Side-chain recognition between a nanobody and a SiaC family protein

The target is a protein from Marivirga that contains a SiaC family regulatory phosphoprotein domain, and the chain used here may be just one domain of it. The site considered is a largely helical surface that mixes hydrophobic, polar and charged side chains.

Target sequence: MFRMSGTHQRPTVVIDIEKGFFEISGSSIPENPMDVFTPIFDHLNRYMEDPCPVTELHFRLDYFNTSTSKLMLDMIHKMESIKEQNGKDVKIKWFYREADDDMMEIGEDFANLCRLPIEIIPYS

The binder is a nanobody of 116 residues, with three variable loops (CDR1, CDR2 and CDR3) on a supporting framework.

Starting sequence: EVQLVESGGGLVQAGGSLRLSCAASGSIADDDLLGWYRQAPGKQRVVVASILTGGYTLYSNSVKGRFTISRDNAKNTVYLQMNSLKPEDTAVYYCWLFADIRGFYWGQGTQVTVSS

The two are predicted to dock like this:
């Protein structure tokens, strides 16, 4: 279990490699984006060597900057390689606040670049 | 705003090679993400190759060892070198560029047809 507690600039991150669960939530506008993402990618890269039968990736962000968006696409592409390389199931969920049409549309833009379906889910 | 134009597609015999080019209308930054996907008629689109953060490359199993993605930022161009082509590679190939939160860009595609 890996947990990074969020701030107003850094996301909350939860990684449970025993359950195959990855979640990024809150706000992500870090001044040093690799301070946030290096540990995430270290865990993900190691996890990809022996993934669980089902892997879940959840995005639950209120806002984020360009550097975060690029690293999120990296994560999605690595998740897709789990399905392709290992034949294991991967579920990607994009949560957005019901009134946030921009966040919904960004989630749909990511889905258009991805082979795996991304479930776009409103919440209140 | 960036426009992408693919070129280099065409008809080729199985075992042959093609090099696809994707010209961007603006500058490609070192930290921009890039890739190619393809779509055969009546099929879902398939990711082919990507250049990710730090220059890390990913390839689908079906093209590993045969295709090479590269970038030339001085020419604002992304390439896909396709060797040992198979009829299964027949598809429309699209490049994409991810530059910012709402900056997903992709082109109109270029047709690749591989005859047996």
């Amino acid at each position: 279990m890996f947990r990074m507690s969020g701030t107003h600039q850094r996301p909350t991150v939860v990684i449970d490699i025993e359950k195959g669960f990855f979640e990024i939530s809150g706000s992500s506008i870090p001044e040093n984006p690799m301070d946030v993402f290096t540990p995430i990618f270290d865990h993900l890269n190691r996890y990809m060597e022996d993934p669980c039968p089902v892997t879940e990736l959840h995005f639950r962000l209120d806002y984020f900057n360009t550097s975060t968006s690029k690293l999120m696409l990296d994560m999605i592409h690595k998740m897709e390689s789990i399905k392709e390389q290992n034949g294991k199931d991967v579920k990607i969920k994009w949560f957005y606040r019901e009134a946030d049409d921009d966040m919904m549309e960004i989630g749909e833009d990511f889905a258009n670049l991805c082979r795996l379906p991304i479930e776009i889910i409103p919440y209140s | 705003e960036v426009q992408l134009v693919e070129s280099g597609g065409g008809l080729v015999q199985a075992g042959g090679s093609l090099r696809l080019s994707c010209a961007a209308s603006g500058s490609i930054a070192d930290d921009d993400l890039l890739g190619w996907y393809r779509q055969a008629p009546g099929k879902q689109r398939v990711v082919v190759a990507s250049i990710l953060t730090g220059g890390y490359t990913l390839y689908s199993n079906s093209v590993k060892g045969r295709f090479t993605i590269s970038r030339d930022n001085a020419k604002n161009t992304v390439y896909l070198q396709m060797n040992s082509l198979k009829p299964e590679d027949t598809a429309v190939y699209y490049c994409w560029l991810f530059a910012d939160i709402r900056g997903f860009y992709w082109g109109q595609g270029t047709q690749v047809t591989v005859s047996s």

Residues are numbered sequentially along each chain, not by an antibody scheme. All structures and outcomes here are computed, and none rests on a measured affinity. Each variant is compared with the parent, the best design up to that point. The first parent is the starting nanobody, which cannot be placed on the target with confidence.

1. The binder is altered by L33F in CDR1, where the leucine has no established contacts. Its predicted grip on the target is thereby loosened. The variant also lacks a reliable pose, so there are no contacts to explain why the larger, aromatic side chain fares worse.

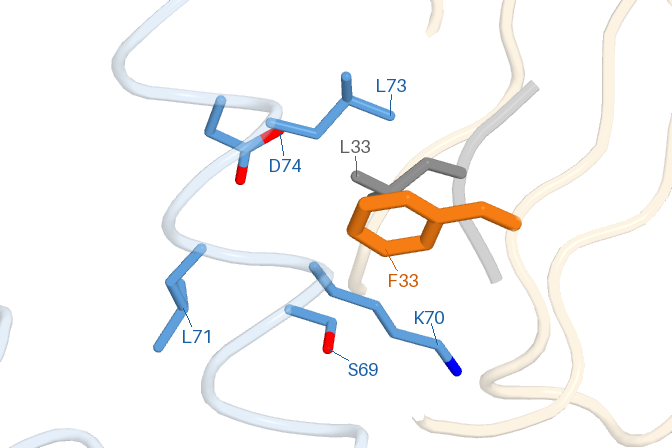
Binder substitution L33F near target S69, K70, L71, L73 and D74, with the old side chain gray, the new one orange and target residues blue. Only one of the repeated predictions is pictured each time, with dashes for its possible hydrogen bonds; some don't hold up in repeat predictions, and the text doesn't count them.

2. S50G in CDR2 is combined with F98L and D100H in CDR3, all at positions without known partners. On this prediction, the substitutions would make binding weaker. They remove a hydroxyl, a benzene ring and a negative charge, but the placement stays uncertain and no one change can be blamed.

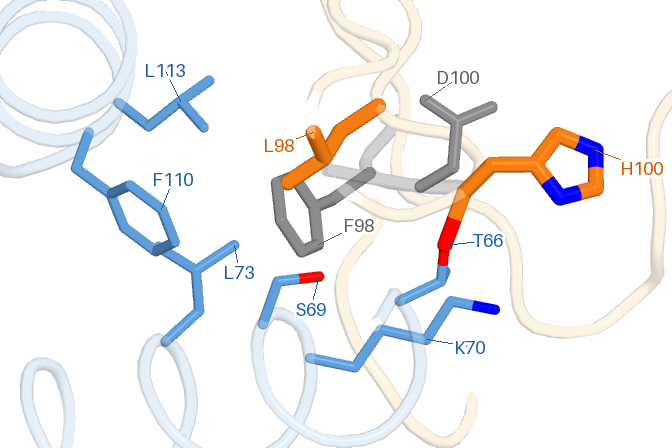
F98L and D100H near target T66, S69, K70, L73, F110 and L113.

3. L33S exchanges the CDR1 leucine, its contacts still undefined, for a small polar residue. Put simply, the binder is expected to stick less tightly, and again no dependable pose emerges. Neither phenylalanine nor serine improves on leucine in this parent.

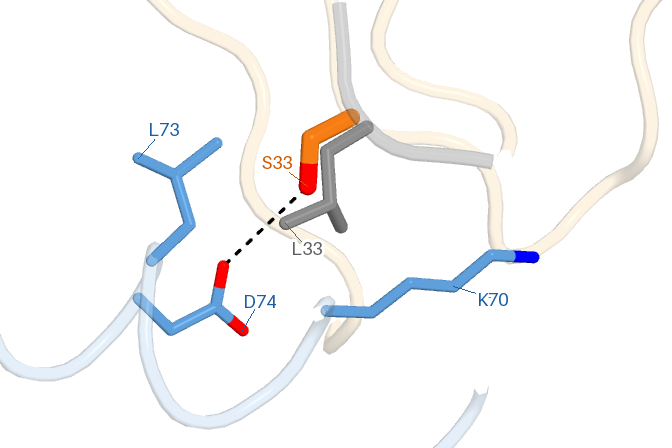
L33S beside target K70, L73 and D74.

4. D31A, L52R and F104L change one residue in each loop, none with an assignable contact. Predicted binding goes down. The variant is more positively charged and has lost an aromatic ring, but without a trustworthy structure the cause remains open.

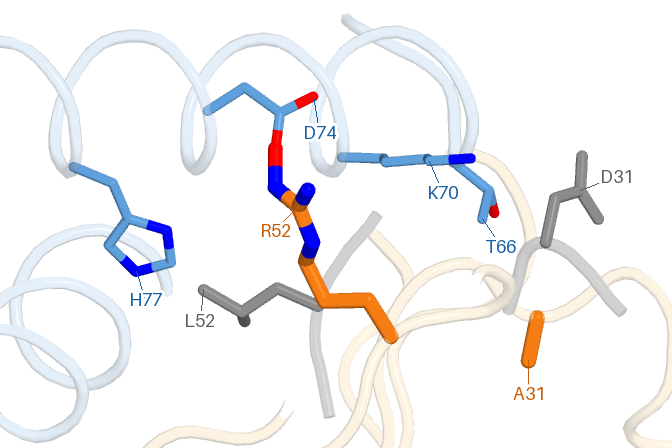
L52R and D31A with target T66, K70, D74 and H77.

5. D32E lengthens an acidic CDR1 side chain, whose partners are unknown, by one methylene. The complex is predicted to form less readily. The pose is still unresolved and offers no explanation. None of the substitutions so far is retained.

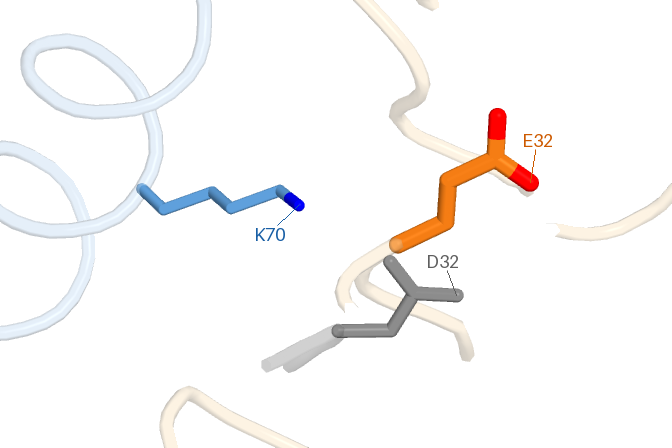
D32E near target K70.

6. The binder is altered by I28V in CDR1, Y56F in CDR2 and I101V in CDR3, each trimming a residue with no defined contacts. Its predicted grip is thereby tightened, and a confident pose appears. Binder V101 rests against target D109, F110 and L113, while binder F56 grazes target M34 and V28 makes no consistent contact. Valine plausibly suits the largely nonpolar patch it meets, though its share of the gain is not isolated. This variant becomes the parent.

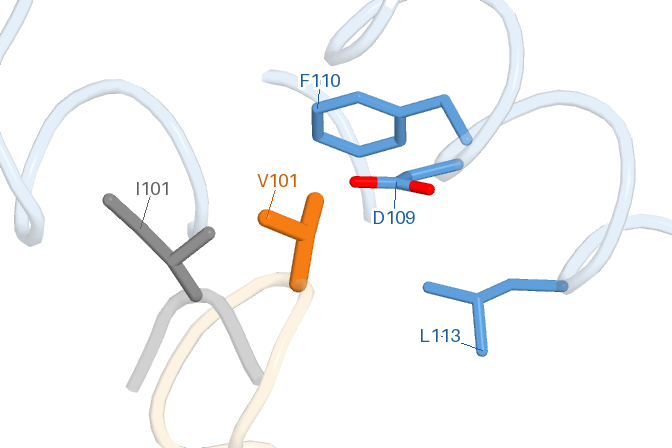
I101V with target D109, F110 and L113.

7. D32E, S50T and F98I are made together. In the parent, binder D32 forms a salt bridge with target K70, S50 lightly touches target H77, and F98 lies against target S69, K70 and L73. On this prediction, the substitutions would make binding weaker, and the confident pose is lost. A branched isoleucine may fit poorly in place of the flat ring, or the longer acid may be misaligned, but the effects cannot be separated. The parent stands.

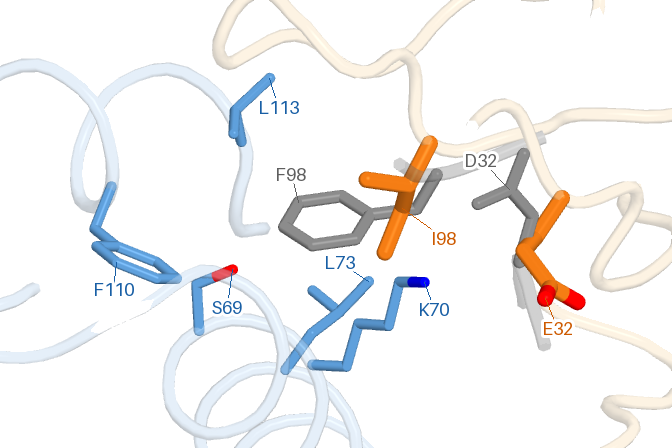
F98I and D32E with target S69, K70, L73, F110 and L113.

8. G54P replaces a CDR2 glycine that only brushes target M34. Put simply, the binder is expected to stick much more tightly. The proline has no steady contact, yet the interface rearranges. In the binder framework, Y37 now packs against and hydrogen-bonds to target H77, and Q44 hydrogen-bonds to target R115. The binder gives up the D32 salt bridge to target K70, along with the packing of L33 on target L73 and of L52 on target D74. Proline restricts the backbone, so it probably acts indirectly, holding the loop in a shape that seats the nanobody better. G54P is carried forward.

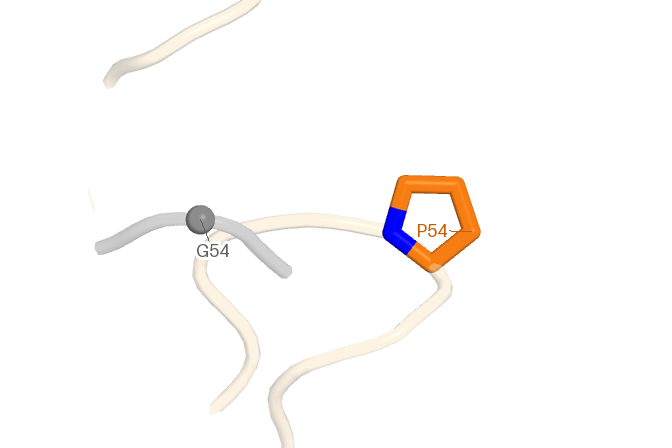
G54P, with no target residue near enough to be drawn.

9. G55S and L58N in CDR2 accompany G103N in CDR3. Neither glycine has a steady contact, whereas binder L58 packs against target F41, D74 and K78. Predicted binding goes up. Binder N58 stays against K78 and hydrogen-bonds to both D74 and K78, while S55 and N103 make no lasting contact. An amide can donate to an acid and accept from a lysine, which likely suits this charged spot, although replacing the glycines may also steady the loops. All three substitutions enter the parent.

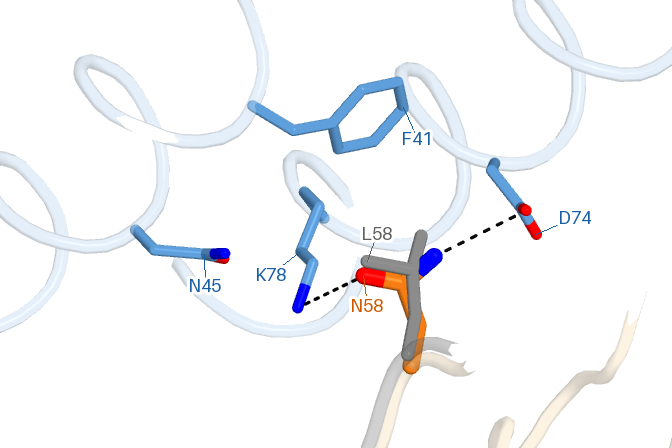
L58N among target F41, N45, D74 and K78.

10. The next variant carries D31S, L52A and F104W. Binder D31 holds target K70 by a salt bridge and a backbone hydrogen bond, L52 skims target K70 and L71, and F104 rests on target L113. The complex is predicted to form far less readily. Binder S31 keeps the backbone bond but trades the salt bridge for a hydrogen bond, A52 has no steady contact, and W104 reaches target L73 as well as L113. Elsewhere, binder Y59 gains a backbone bond to target K78 and R102 packs on target D109, but N58 loses its bond to K78 and V101 leaves L113. The lost charge pair and crowding by tryptophan are both plausible causes. The parent is kept.

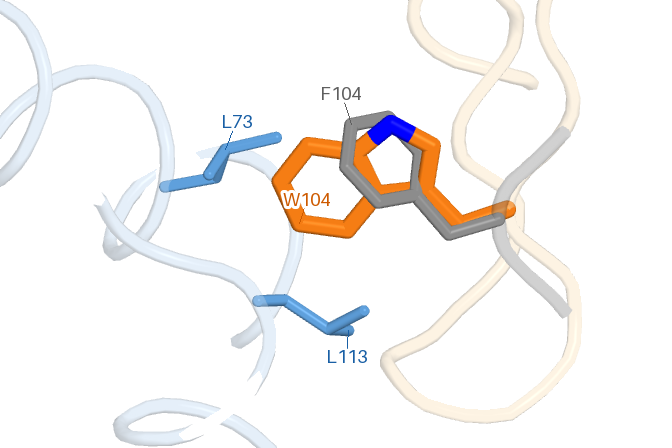
F104W beside target L73 and L113.

11. The binder is altered by L33E, F56D and the CDR3 substitution W96H. In the parent, L33 lies against target K70 and D74, F56 against target M34, F41 and L71, and W96 against target L73 and H77. The predicted grip is greatly loosened, and the nanobody adopts a different pose. Binder E33 just reaches target T66, D56 lies on target K70, and H96 has no stable partner. Making three hydrophobic residues polar probably removes much of the packing that holds the original orientation. The variant is set aside.

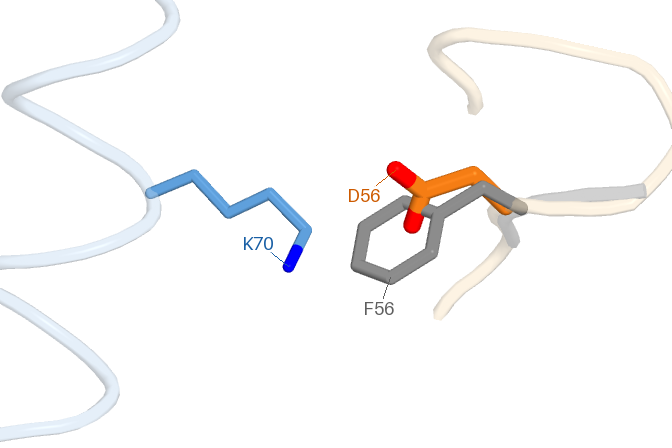
F56D with target K70.

12. L33Y, S50G and R102T come next. Binder L33 packs on target K70 and D74, S50 hydrogen-bonds to D74, and R102 forms salt bridges with target E105 and D109. On this prediction, the substitutions would make binding weaker. Binder Y33 keeps the leucine's contacts and adds packing on target L73 and a hydrogen bond to D74. However, G50 makes no steady contact and T102 only grazes D109, while binder N58 and W96 lose their packing on target K78 and L73, respectively. The lost polar interactions may outweigh whatever tyrosine offers. The parent is unchanged.

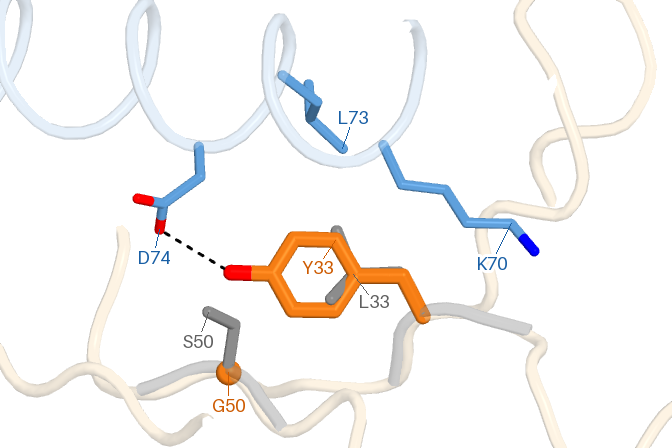
L33Y and S50G near target K70, L73 and D74.

13. Y59R in CDR2 joins V101Q and F104Y. Binder Y59 makes marginal contact with target K78, V101 packs on target D109, F110 and L113, and F104 also meets L113. Put simply, the binder is expected to stick less tightly. Binder R59 and Y104 keep their predecessors' contacts, but Q101 touches target I106 in place of L113, and binder Y37 loses its hold on target H77. A polar glutamine may suit this hydrophobic patch poorly, though the other changes could contribute. None is retained.

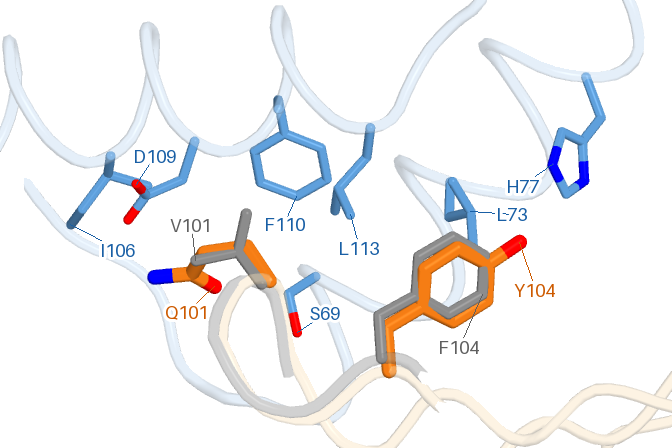
V101Q and F104Y with target S69, L73, H77, I106, D109, F110 and L113.

14. F56S, made alone, replaces the CDR2 ring that covers target M34, F41 and L71. Predicted binding goes down sharply. Binder S56 hydrogen-bonds to target D74, but the hydrophobic packing is gone and binder L33 loses its packing on D74. The inference is that this position needs a large nonpolar surface, for which a hydrogen bond is a poor exchange. The parent keeps F56.

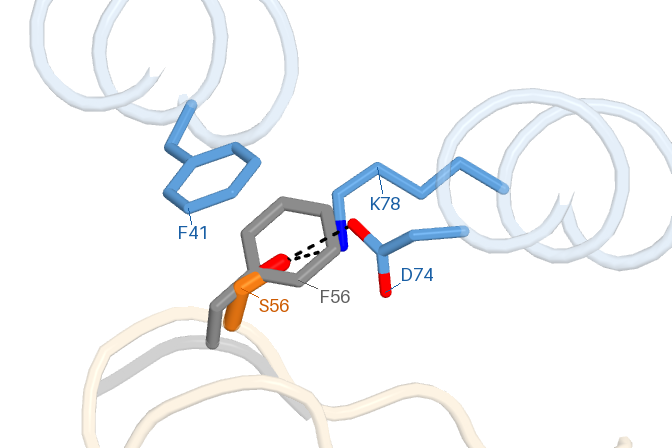
F56S with target F41, D74 and K78.

15. D31N and L33M are combined with F56S. Binder D31 pairs with target K70, L33 packs on K70 and target D74, and F56 covers target M34, F41 and L71. The complex is predicted to form far less readily. Binder N31 keeps the backbone bond to K70 without the salt bridge, M33 preserves the leucine's contacts, and S56 scarcely touches M34. Binder N58 also stops packing on target K78. Since F56S alone causes a large predicted loss, this variant says little about the other two substitutions. The parent remains.

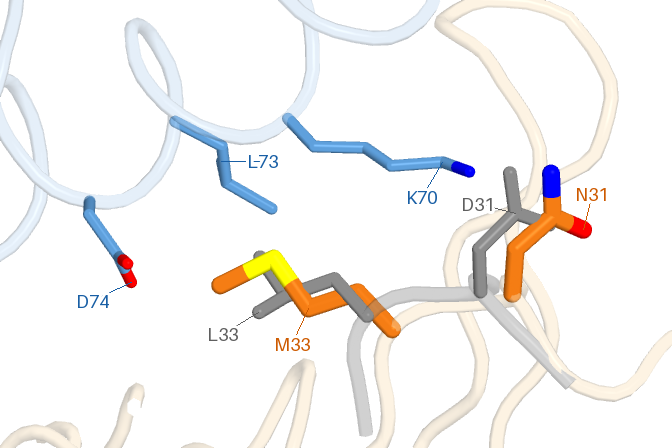
L33M and D31N near target K70, L73 and D74.

16. The binder is altered by L33Y, F98L and A99H. Its L33 packs on target K70 and D74, F98 on target S69, K70, L73 and F110, and A99, in CDR3, lightly touches target T66, S69 and K70. The predicted grip is greatly loosened, and no reliable pose survives. Y33 is compatible with a defined pose in variant 12, which suggests the trouble lies in CDR3: leucine may underfill the ring's place, or histidine may crowd the alanine's. The variant is not kept.

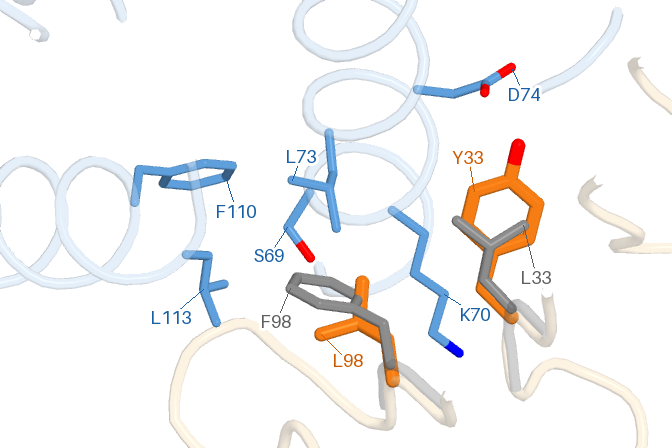
F98L and L33Y with target S69, K70, L73, D74, F110 and L113.

The best design overall is variant 9, which carries I28V, G54P, G55S, Y56F, L58N, I101V and G103N. It has a confidently modelled interface and is predicted to bind far better than the starting nanobody.

Final sequence: EVQLVESGGGLVQAGGSLRLSCAASGSVADDDLLGWYRQAPGKQRVVVASILTPSFTNYSNSVKGRFTISRDNAKNTVYLQMNSLKPEDTAVYYCWLFADVRNFYWGQGTQVTVSS

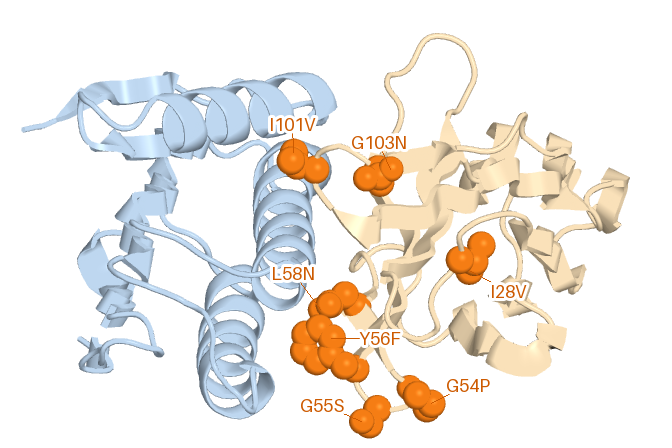
The final complex, with the target pale blue, the binder pale orange and side chains that differ from the start as orange spheres.

The predictions favor a binder that covers the target's hydrophobic patches with well-fitted nonpolar side chains. The clearest case is binder F56 on target M34, F41 and L71. Binder W96 and F98 flank target L73, V101 meets target F110 and L113, and F104 also rests on L113, although these positions are changed only in combination. Leucine at binder position 33, against target K70 and D74, is not bettered by any variant tried.

Around this packing, the models favor complementary polar groups: an acid at binder position 31 for target K70, a hydroxyl at 50 for target D74, an amide at 58 for target D74 and K78, and arginine at 102 for target E105 and D109. Proline at binder position 54 is favored even without a steady contact. The framework takes part too, with Y37 and V47 on target H77, V46 on target E84, and Q44 and the R45 backbone bonded to target R115.

The main thing to avoid, on these predictions, is a small polar or acidic residue at binder position 56. More tentatively, they argue against removing the ring at 98, making 96 or 101 more polar, and giving up the salt bridges at 31 and 102.